Substitutions in a minibinder against a DUF2288 family protein

The target was a DUF2288 family protein from Verrucomicrobiaceae.

Target sequence: MSGPDDDKLRYQMLGDDGLTEEERLKKYTGPVSYDYLLGPLRNGVLVVVHEALDLAEVGMAFIRDDRKRVQAWLDEELLVKADEETFEKREGPEAYTAVVVSPFVLVR

Starting binder sequence: SKSLAEELEEEIQDVYEFAKEEPDEDDEEVIEEVEDKLEQIEDDMYEAKDEFDEFEQKIFLAQIEEVYFLLNSNYSKDIRDILKV

A model of the two together, with the target as the first chain:
């Protein structure tokens, strides 16, 4: 479908692009500003990753749907679901580093 | 005023909040309305594609994917359960 009114297939399921999990993680990690985190924050899917953790390791656990590992980090408060009331605003286009593992956005 | 990217994010948020907070509506009418809104959002994303980079687009797509998930009660992911309590 290559016409000017092409309204299907523009949405592409995240992670359905033939990449290995490691390649996907690298592609789905990047710098962002606060404004792009407001949606995930309001939706309750923004997860703050403690500085003691390796963001890539956490991202991989989310990609693999590793419930036990993620639960353990939550129990230790090394992962915390962000709260609109307390989430710190930082200025700048690259104020945060985030990993997208749909529907979640992991942030530091 | 707002950029197109900011307007797009607000559209996505409105649909997401609607799909999440209206569980007792007529399912058929809710599903159709959400799907119509998602089609408009996809059109708007296409029109605004030059205002955000590829990674920023993934953040928007993750939100859209969650809306589709909310419409499909048979889809689940274990981590979603432990984070959405």
């Amino acid at each position: 479908m290559s016409g000017p009114d092409d309204d299907k297939l523009r949405y592409q399921m995240l992670g359905d692009d033939g990449l290995t999990e490691e390649e996907r993680l690298k592609k789905y990690t990047g710098p962002v500003s606060y404004d792009y985190l407001l949606g995930p924050l309001r939706n309750g899917v923004l997860v703050v990753v403690h500085e003691a953790l390796d963001l890539a390791e956490v991202g991989m656990a989310f990609i693999r749907d590793d419930r036990k590992r993620v639960q353990a980090w939550l129990d230790e408060e090394l992962l915390v679901k962000a709260d609109e009331e307390t989430f710190e605003k930082r200025e700048g286009p690259e104020a945060y580093t985030a990993v997208v593992v749909s529907p979640f956005v992991l942030v530091r | 005023s707002k950029s197109l990217a900011e307007e797009l994010e607000e559209e996505i948020q409105d649909v997401y909040e609607f799909a999440k907070e209206e569980p007792d509506e007529d399912d058929e009418e809710v599903i159709e309305e959400v799907e119509d809104k998602l089609e408009q959002i996809e059109d708007d994303m296409y029109e605004a594609k030059d205002e955000f980079d590829e990674f920023e687009q993934k953040i928007f797509l993750a939100q859209i994917e969650e809306v589709y998930f909310l419409l499909n009660s048979n889809y689940s992911k274990d981590i979603r359960d432990i984070l959405k309590v």

Every structure described here, and every gain, loss or lack of change in affinity, was computed rather than measured.

1. The first design put glutamate in place of binder Lys58, which lay in helix 3 against target Leu14, Lys27 and Tyr28. Predicted affinity was lower than for the starting design, which remained the reference. The variant could not be placed reliably on the target, so a preference for positive charge here was only an inference.

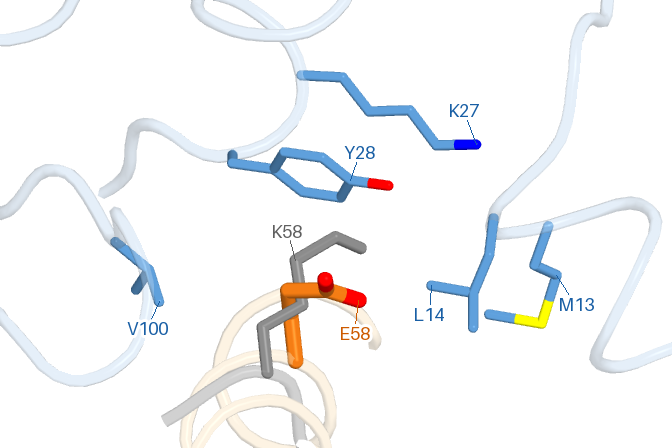
Glutamate (orange) in place of binder Lys58 (gray), with target residues including Leu14, Lys27 and Tyr28 in blue. In every panel, a dashed line is a polar contact in that particular model; a bond that most other predictions lack is treated as absent in the text.

2. This design had glutamine in place of Lys77, a loop residue touching target Asp65, with phenylalanine in place of Ile79 and isoleucine in place of Leu83, both helix 4 residues resting on target Phe62 and Phe104. Predicted affinity was essentially unchanged. Gln77 made no lasting contact, but Phe79 and Ile83 occupied the same hydrophobic patch, which apparently accepted other large nonpolar side chains. The substitutions were not retained.

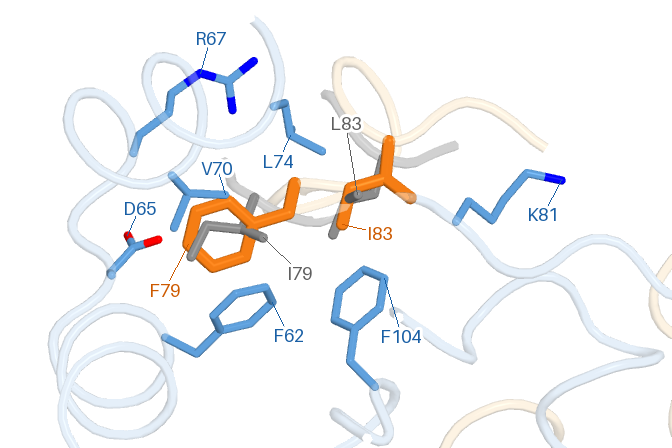
Phenylalanine in place of binder Ile79 and isoleucine in place of Leu83, with target Phe62, Val70, Leu74 and Phe104.

3. Leucine went in place of both Ala62, in helix 3 against target Ser102, and Ile79, which touched target Phe62, Asp65, Val70 and Phe104. The modelled interaction got weaker, and no dependable arrangement of the complex emerged. Crowding at the small alanine's site was plausible, but this design could not separate the substitutions.

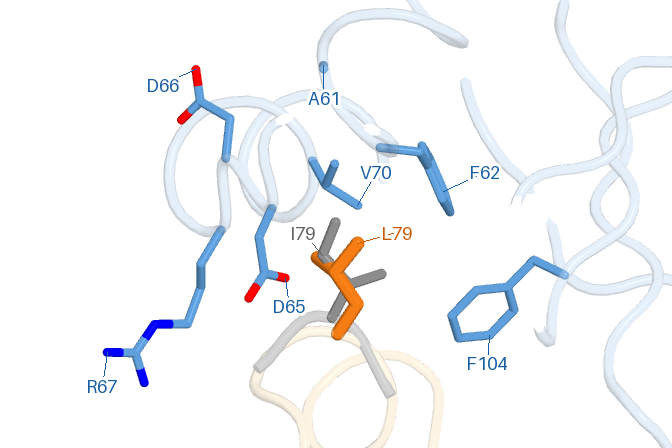
Leucine in place of binder Ile79, with target Phe62, Asp65, Val70 and Phe104.

4. Glutamate was tried in place of Phe55, whose ring, early in helix 3, covered target Tyr28, Thr29, Gly30, Val32, Ala98 and Val100. Predicted affinity decreased sharply. The binder's position became uncertain, probably because a carboxylate pays heavily for shedding water against such a largely nonpolar surface.

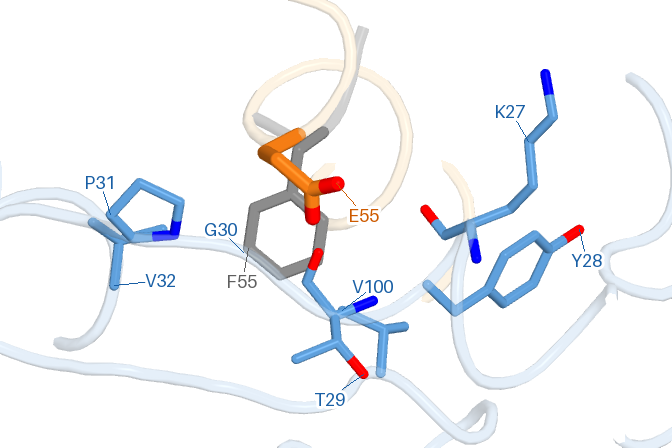
Glutamate in place of binder Phe55, overlaid on the reference pose, with target Tyr28, Val32 and Val100.

5. Histidine in place of Glu9, a helix 1 residue grazing target Asp35, Tyr36 and Gly39, was paired with leucine in place of Phe55, on the patch around target Val32. Predicted affinity increased, and this design became the reference. His9 hydrogen-bonded to the backbone of target Asp35 and Tyr36 and lay against Tyr36, Leu38 and Gly39. Leu55 still covered target Tyr28, Gly30, Val32 and Val100. Either the added hydrogen bonds or the leucine's fit could have been responsible.

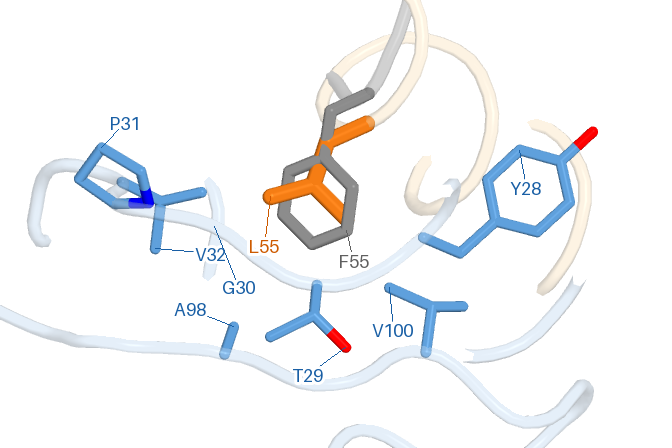
Leucine in place of binder Phe55, with target Tyr28, Gly30, Val32 and Val100.

6. Next came arginine in place of Gln13, in helix 1 against target Arg42, and aspartate in place of Ala62, against target Ser102 and Pro103. The pair was predicted to destabilize the complex. Arg13 brought a positive charge beside target Arg42, while Asp62 hydrogen-bonded to target Ser102 but left Pro103. Charge repulsion, partial burial of the aspartate, or both may have been the cost.

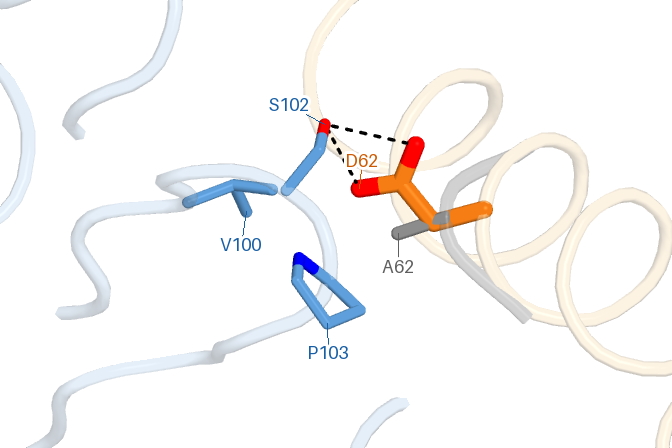
Aspartate in place of binder Ala62, with target Val100, Ser102 and Pro103.

7. Leucine in place of Ile79 was then tried alone. The isoleucine touched target Phe62, Val70 and Phe104 and made a backbone hydrogen bond with Asp65. Predicted affinity held level, and the reference stood. Leu79 lost that bond but reached the same nonpolar residues. This tolerance suggested that Leu62 had been the liability in design 3, although the reference differed.

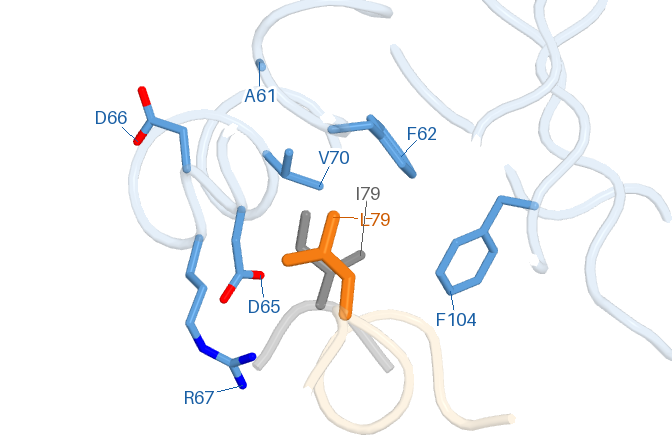
Leucine in place of binder Ile79, with target Phe62, Arg67, Val70 and Phe104.

8. This design carried lysine in place of Glu10, which brushed target Arg42 from helix 1, and tryptophan in place of Tyr68, a helix 3 residue with no consistent target partner. The modelled interaction was weaker. Neither new side chain settled on the target, and the contacts offered no clear explanation.

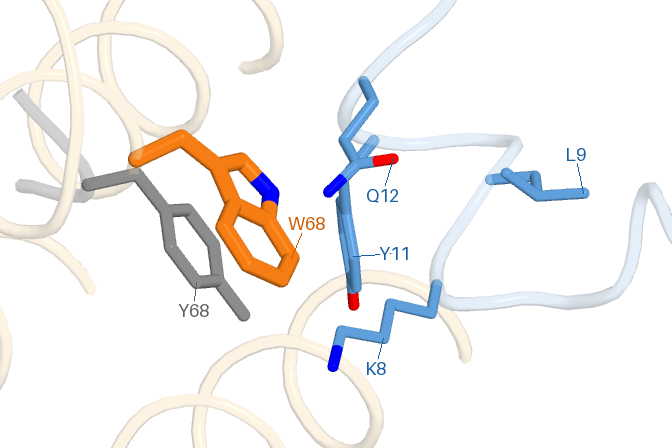
Tryptophan in place of binder Tyr68, with target Lys8, Leu9, Tyr11 and Gln12.

9. Leucine was put in place of Glu42, in helix 2, which only just reached target Gln12. Predicted affinity was much higher, and Leu42 joined the reference. The leucine merely skimmed target Arg10 and Met13; elsewhere, binder Val85 gained contact with target Phe104 and binder Leu83 lost target Val47. These changes hardly explained so large an effect. Removing a charge from the rim of the interface, or steadying the helix, may have helped.

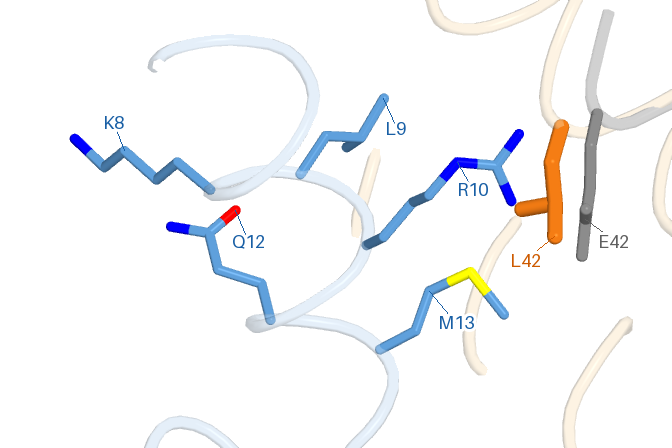
Leucine in place of binder Glu42, with target Arg10, Gln12 and Met13.

10. Tyrosine in place of Lys58 came with lysine in place of Ile64 and valine in place of Ile79. In this reference, Lys58 formed a salt bridge with target Asp16 and leaned on Tyr28 and Val100. Binder Ile64 grazed target Met13, and Ile79 sat on the patch around target Phe62. Predicted affinity decreased steeply, with no trustworthy pose to inspect. Loss of the salt bridge and reduced nonpolar packing were both candidates.

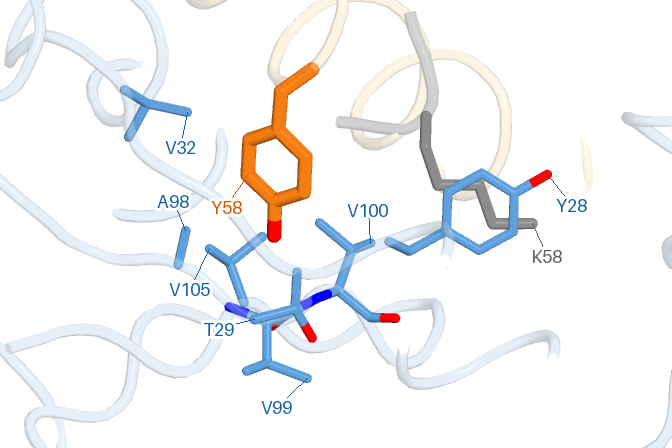
Tyrosine in place of binder Lys58, overlaid on the reference pose, with target Tyr28, Val32 and Val100.

11. Here the sole substitution was leucine in place of Lys58, the partner of target Asp16, Tyr28 and Val100. The modelled interaction got much weaker. Leu58 touched target Leu14 and Tyr28, but the salt bridge and the Val100 contact were gone. Hydrophobic packing alone seemed insufficient at a site suited to lysine's long chain and positive tip.

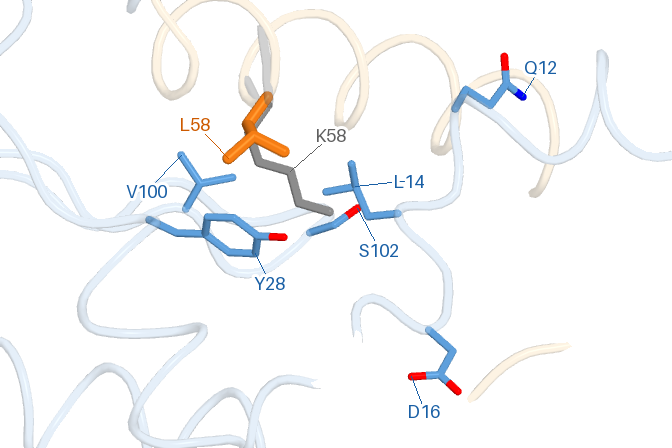
Leucine in place of binder Lys58, with target Leu14, Asp16, Tyr28 and Val100.

12. Valine went in place of Glu6, which lay against target Asp35 and Leu38, and tyrosine in place of both Leu55 and Lys58, which shared target Tyr28 and Val100. Together they were predicted to destabilize the complex severely. Val6 removed a close pairing of negative charges, but Tyr55 missed target Val32 and Val100, and Tyr58 had no salt bridge to target Asp16. The helix 3 losses probably outweighed any relief in helix 1.

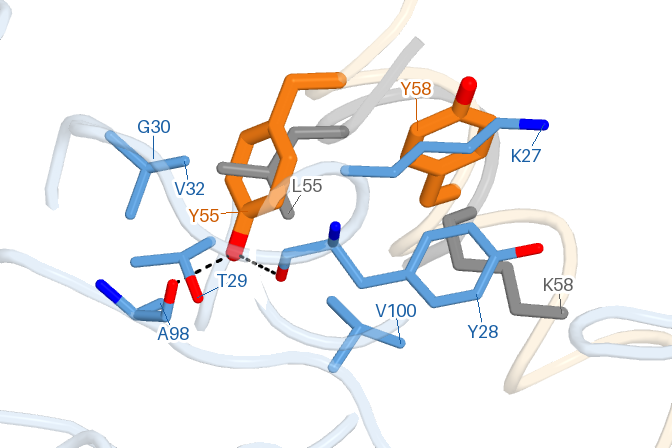
Tyrosine in place of binder Leu55 and Lys58, with target Lys27, Tyr28, Val32 and Val100.

13. Alanine was tried in place of Ile79, which nestled among target Phe62, Asp65, Val70 and Phe104. Predicted affinity was lower. Ala79 made no persistent contact, and binder Asp78 and Leu83 lost their backbone hydrogen bonds to target Asp65 and Lys81, respectively. Nonpolar bulk here appeared to help seat helix 4 as a whole.

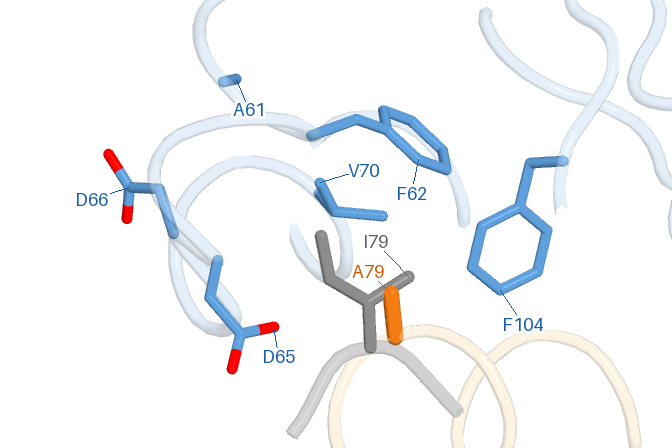
Alanine in place of binder Ile79, with target Phe62, Asp65, Val70 and Phe104.

14. This design combined aspartate in place of Gln13, methionine in place of Gln63 and asparagine in place of Glu66. The old residues touched target Arg42, Gly39 and Pro103, respectively. The modelled interaction got stronger, and all three substitutions entered the reference. Asp13 formed a salt bridge with target Arg42 and a hydrogen bond with Asn43. In helix 3, Met63 stretched across target Gly39, Pro40 and Val45, while Asn66 stayed on target Pro103, joined by binder Phe69. Complementary charge and broader packing were likely contributors, though neither was isolated.

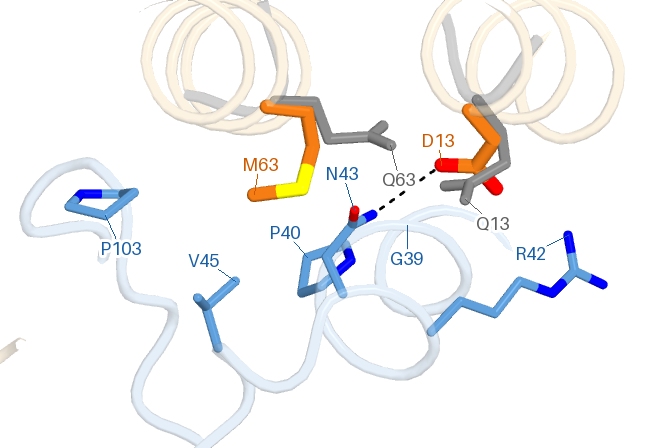
Methionine in place of binder Gln63 and aspartate in place of Gln13, with target Pro40, Arg42, Asn43 and Val45.

15. Arginine in place of Ala5 accompanied valine in place of Asp78 and alanine in place of Ile79. Ala5 touched target Asp35 and Tyr36 from helix 1, Asp78 sat beside target Asp65 and Arg67, and Ile79 covered the patch around target Phe62. Predicted affinity stayed about the same, so the reference was kept. The binder shifted: Arg5 retained the alanine's partners, Ala79 touched only target Phe104, and Val78 reached target Phe62 and Val70. The valine may have supplied the packing that the isoleucine had provided.

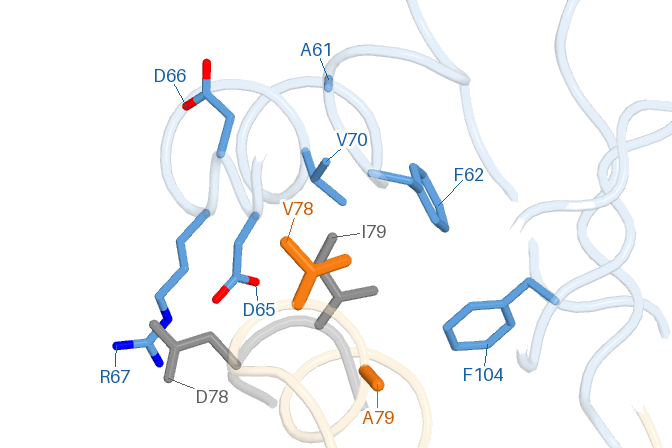
Valine in place of binder Asp78 and alanine in place of Ile79, with target Phe62, Asp65, Val70 and Phe104.

16. Arginine in place of Ala5 and valine in place of Asp78 were next combined with serine in place of Lys77. Ala5 adjoined target Asp35 and Tyr36, and the other two adjoined target Asp65. Predicted affinity was far lower. Arg5 kept the alanine's partners, but Ser77 came away from the target, and Val78 touched only target Arg67, without the backbone bond to Asp65. With Ile79 present, the valine perhaps had no vacancy to fill.

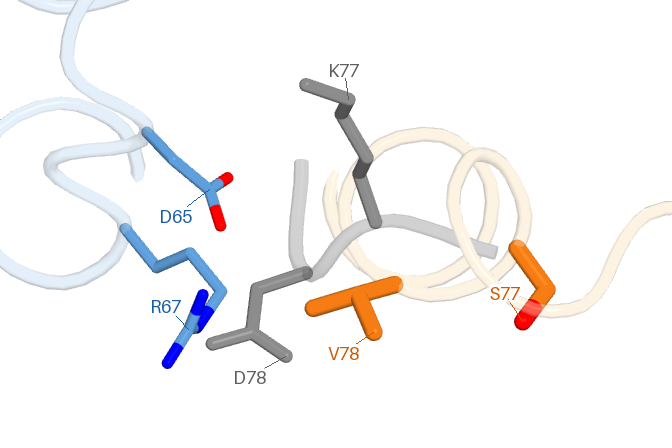
Valine in place of binder Asp78 and serine in place of Lys77, with target Asp65 and Arg67.

17. Arginine in place of Ala5, beside target Asp35 and Tyr36, was paired with glutamate in place of Lys58, which now rested on target Tyr28 and Val100 without the salt bridge. The modelled interaction became much weaker. Both new residues kept those partners, but binder Ser3 and His9 lost their hydrogen bonds to target Asp35 and Tyr36, respectively. The charge reversal may have hurt, as in design 1, alongside a disturbance of helix 1.

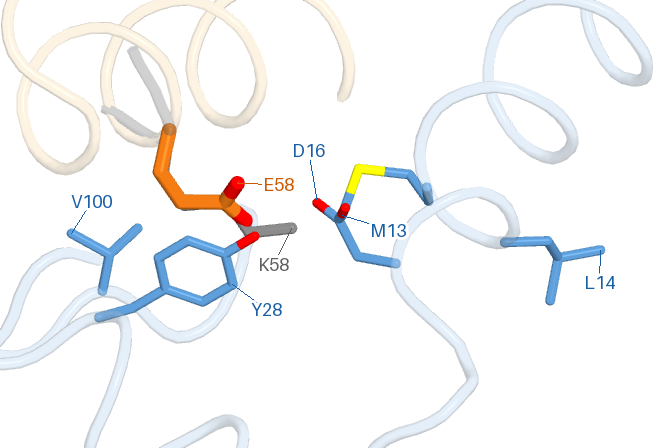
Glutamate in place of binder Lys58, with target Asp16, Tyr28 and Val100.

18. Arginine in place of Ala5, the neighbor of target Asp35 and Tyr36, was then examined by itself. Predicted affinity decreased. Arg5 touched both without forming a salt bridge. Despite new contacts elsewhere, binder Ser3 lost its hydrogen bond to target Asp35, and binder Glu6 left target Leu38, suggesting that the long side chain displaced the start of helix 1. The larger predicted losses in designs 16 and 17 implied an added cost from their other substitutions.

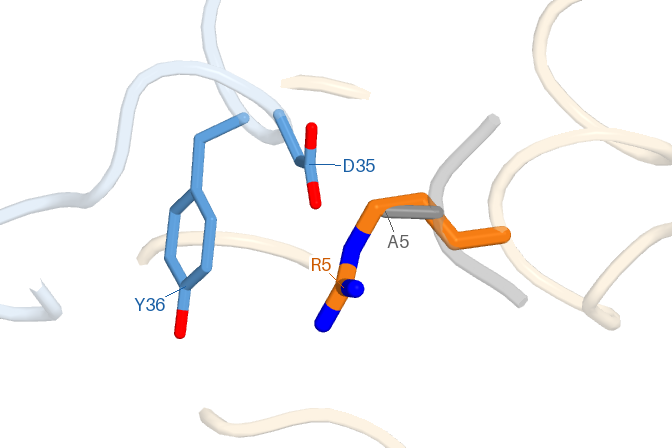
Arginine in place of binder Ala5, with target Asp35 and Tyr36.

19. Tyrosine went in place of Leu55, which covered target Tyr28, Gly30, Val32 and Val100, and leucine in place of both Phe69, on target Pro103, and Ile79, on the patch around target Phe62. The combination was predicted to destabilize the complex greatly. Both new leucines preserved the earlier packing, but Tyr55 exchanged target Tyr28 and Val100 for Thr29 and Pro31, and binder Asp13 lost its bonds to target Arg42 and Asn43. A poorly fitting tyrosine was a plausible cause, though it was never tested alone.

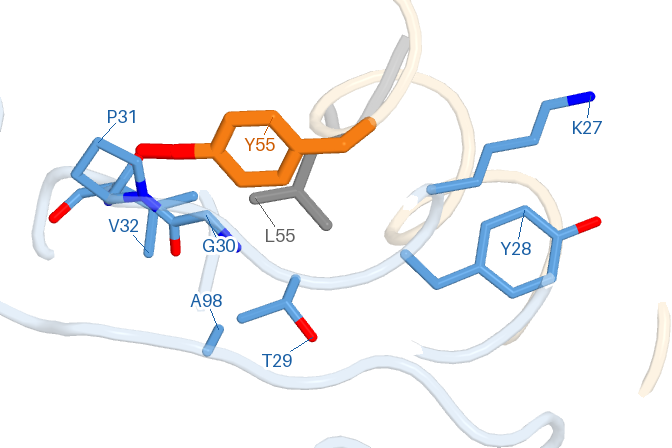
Tyrosine in place of binder Leu55, with target Tyr28, Thr29, Gly30, Pro31 and Val32.

Design 14 was the best overall, with a confidently modelled interface and much higher predicted affinity than the start. It carried the substituted residues His9, Asp13, Leu42, Leu55, Met63 and Asn66.

Final binder sequence: SKSLAEELHEEIDDVYEFAKEEPDEDDEEVIEEVEDKLEQILDDMYEAKDEFDELEQKIFLAMIENVYFLLNSNYSKDIRDILKV

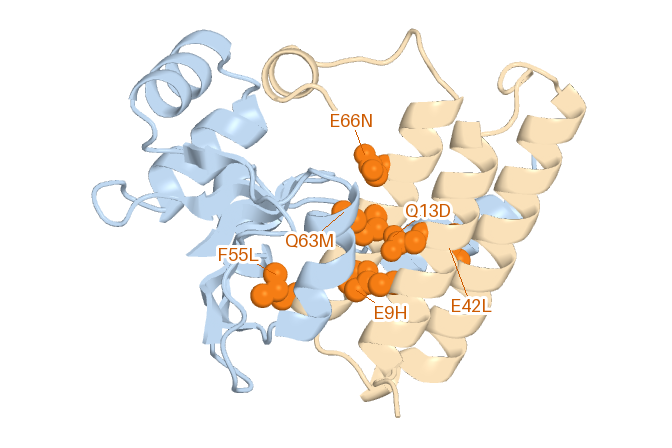
The whole final complex, with the target pale blue, the binder pale orange and side chains that differ from the start as orange spheres.

The predictions favored a binder that covered two nonpolar patches on this target. In helix 3, leucine or phenylalanine at position 55 suited the surface around target Tyr28, Val32 and Val100, with lysine preferred at 58. Farther along, the best design had a small alanine at 62, methionine at 63 reaching target Pro40 and Val45, and asparagine at 66. In helix 4, positions 79 and 83 called for sizeable hydrophobic side chains against target Phe62 and Phe104, with some freedom of shape.

In helix 1, the favored residues were alanine at 5, histidine at 9 to bond with the target backbone, and aspartate at 13 opposite target Arg42, although the latter two were only tested alongside other substitutions. In helix 2, leucine in place of Glu42 gave a large predicted gain despite scant contact.

The predictions argued against glutamate at binder position 55, replacing Lys58, arginine at 5, and shrinking Ile79 to alanine without a neighbor to fill the gap. On the less direct evidence of combined substitutions, they also disfavored tyrosine at 55, arginine at 13, and larger or charged side chains at 62.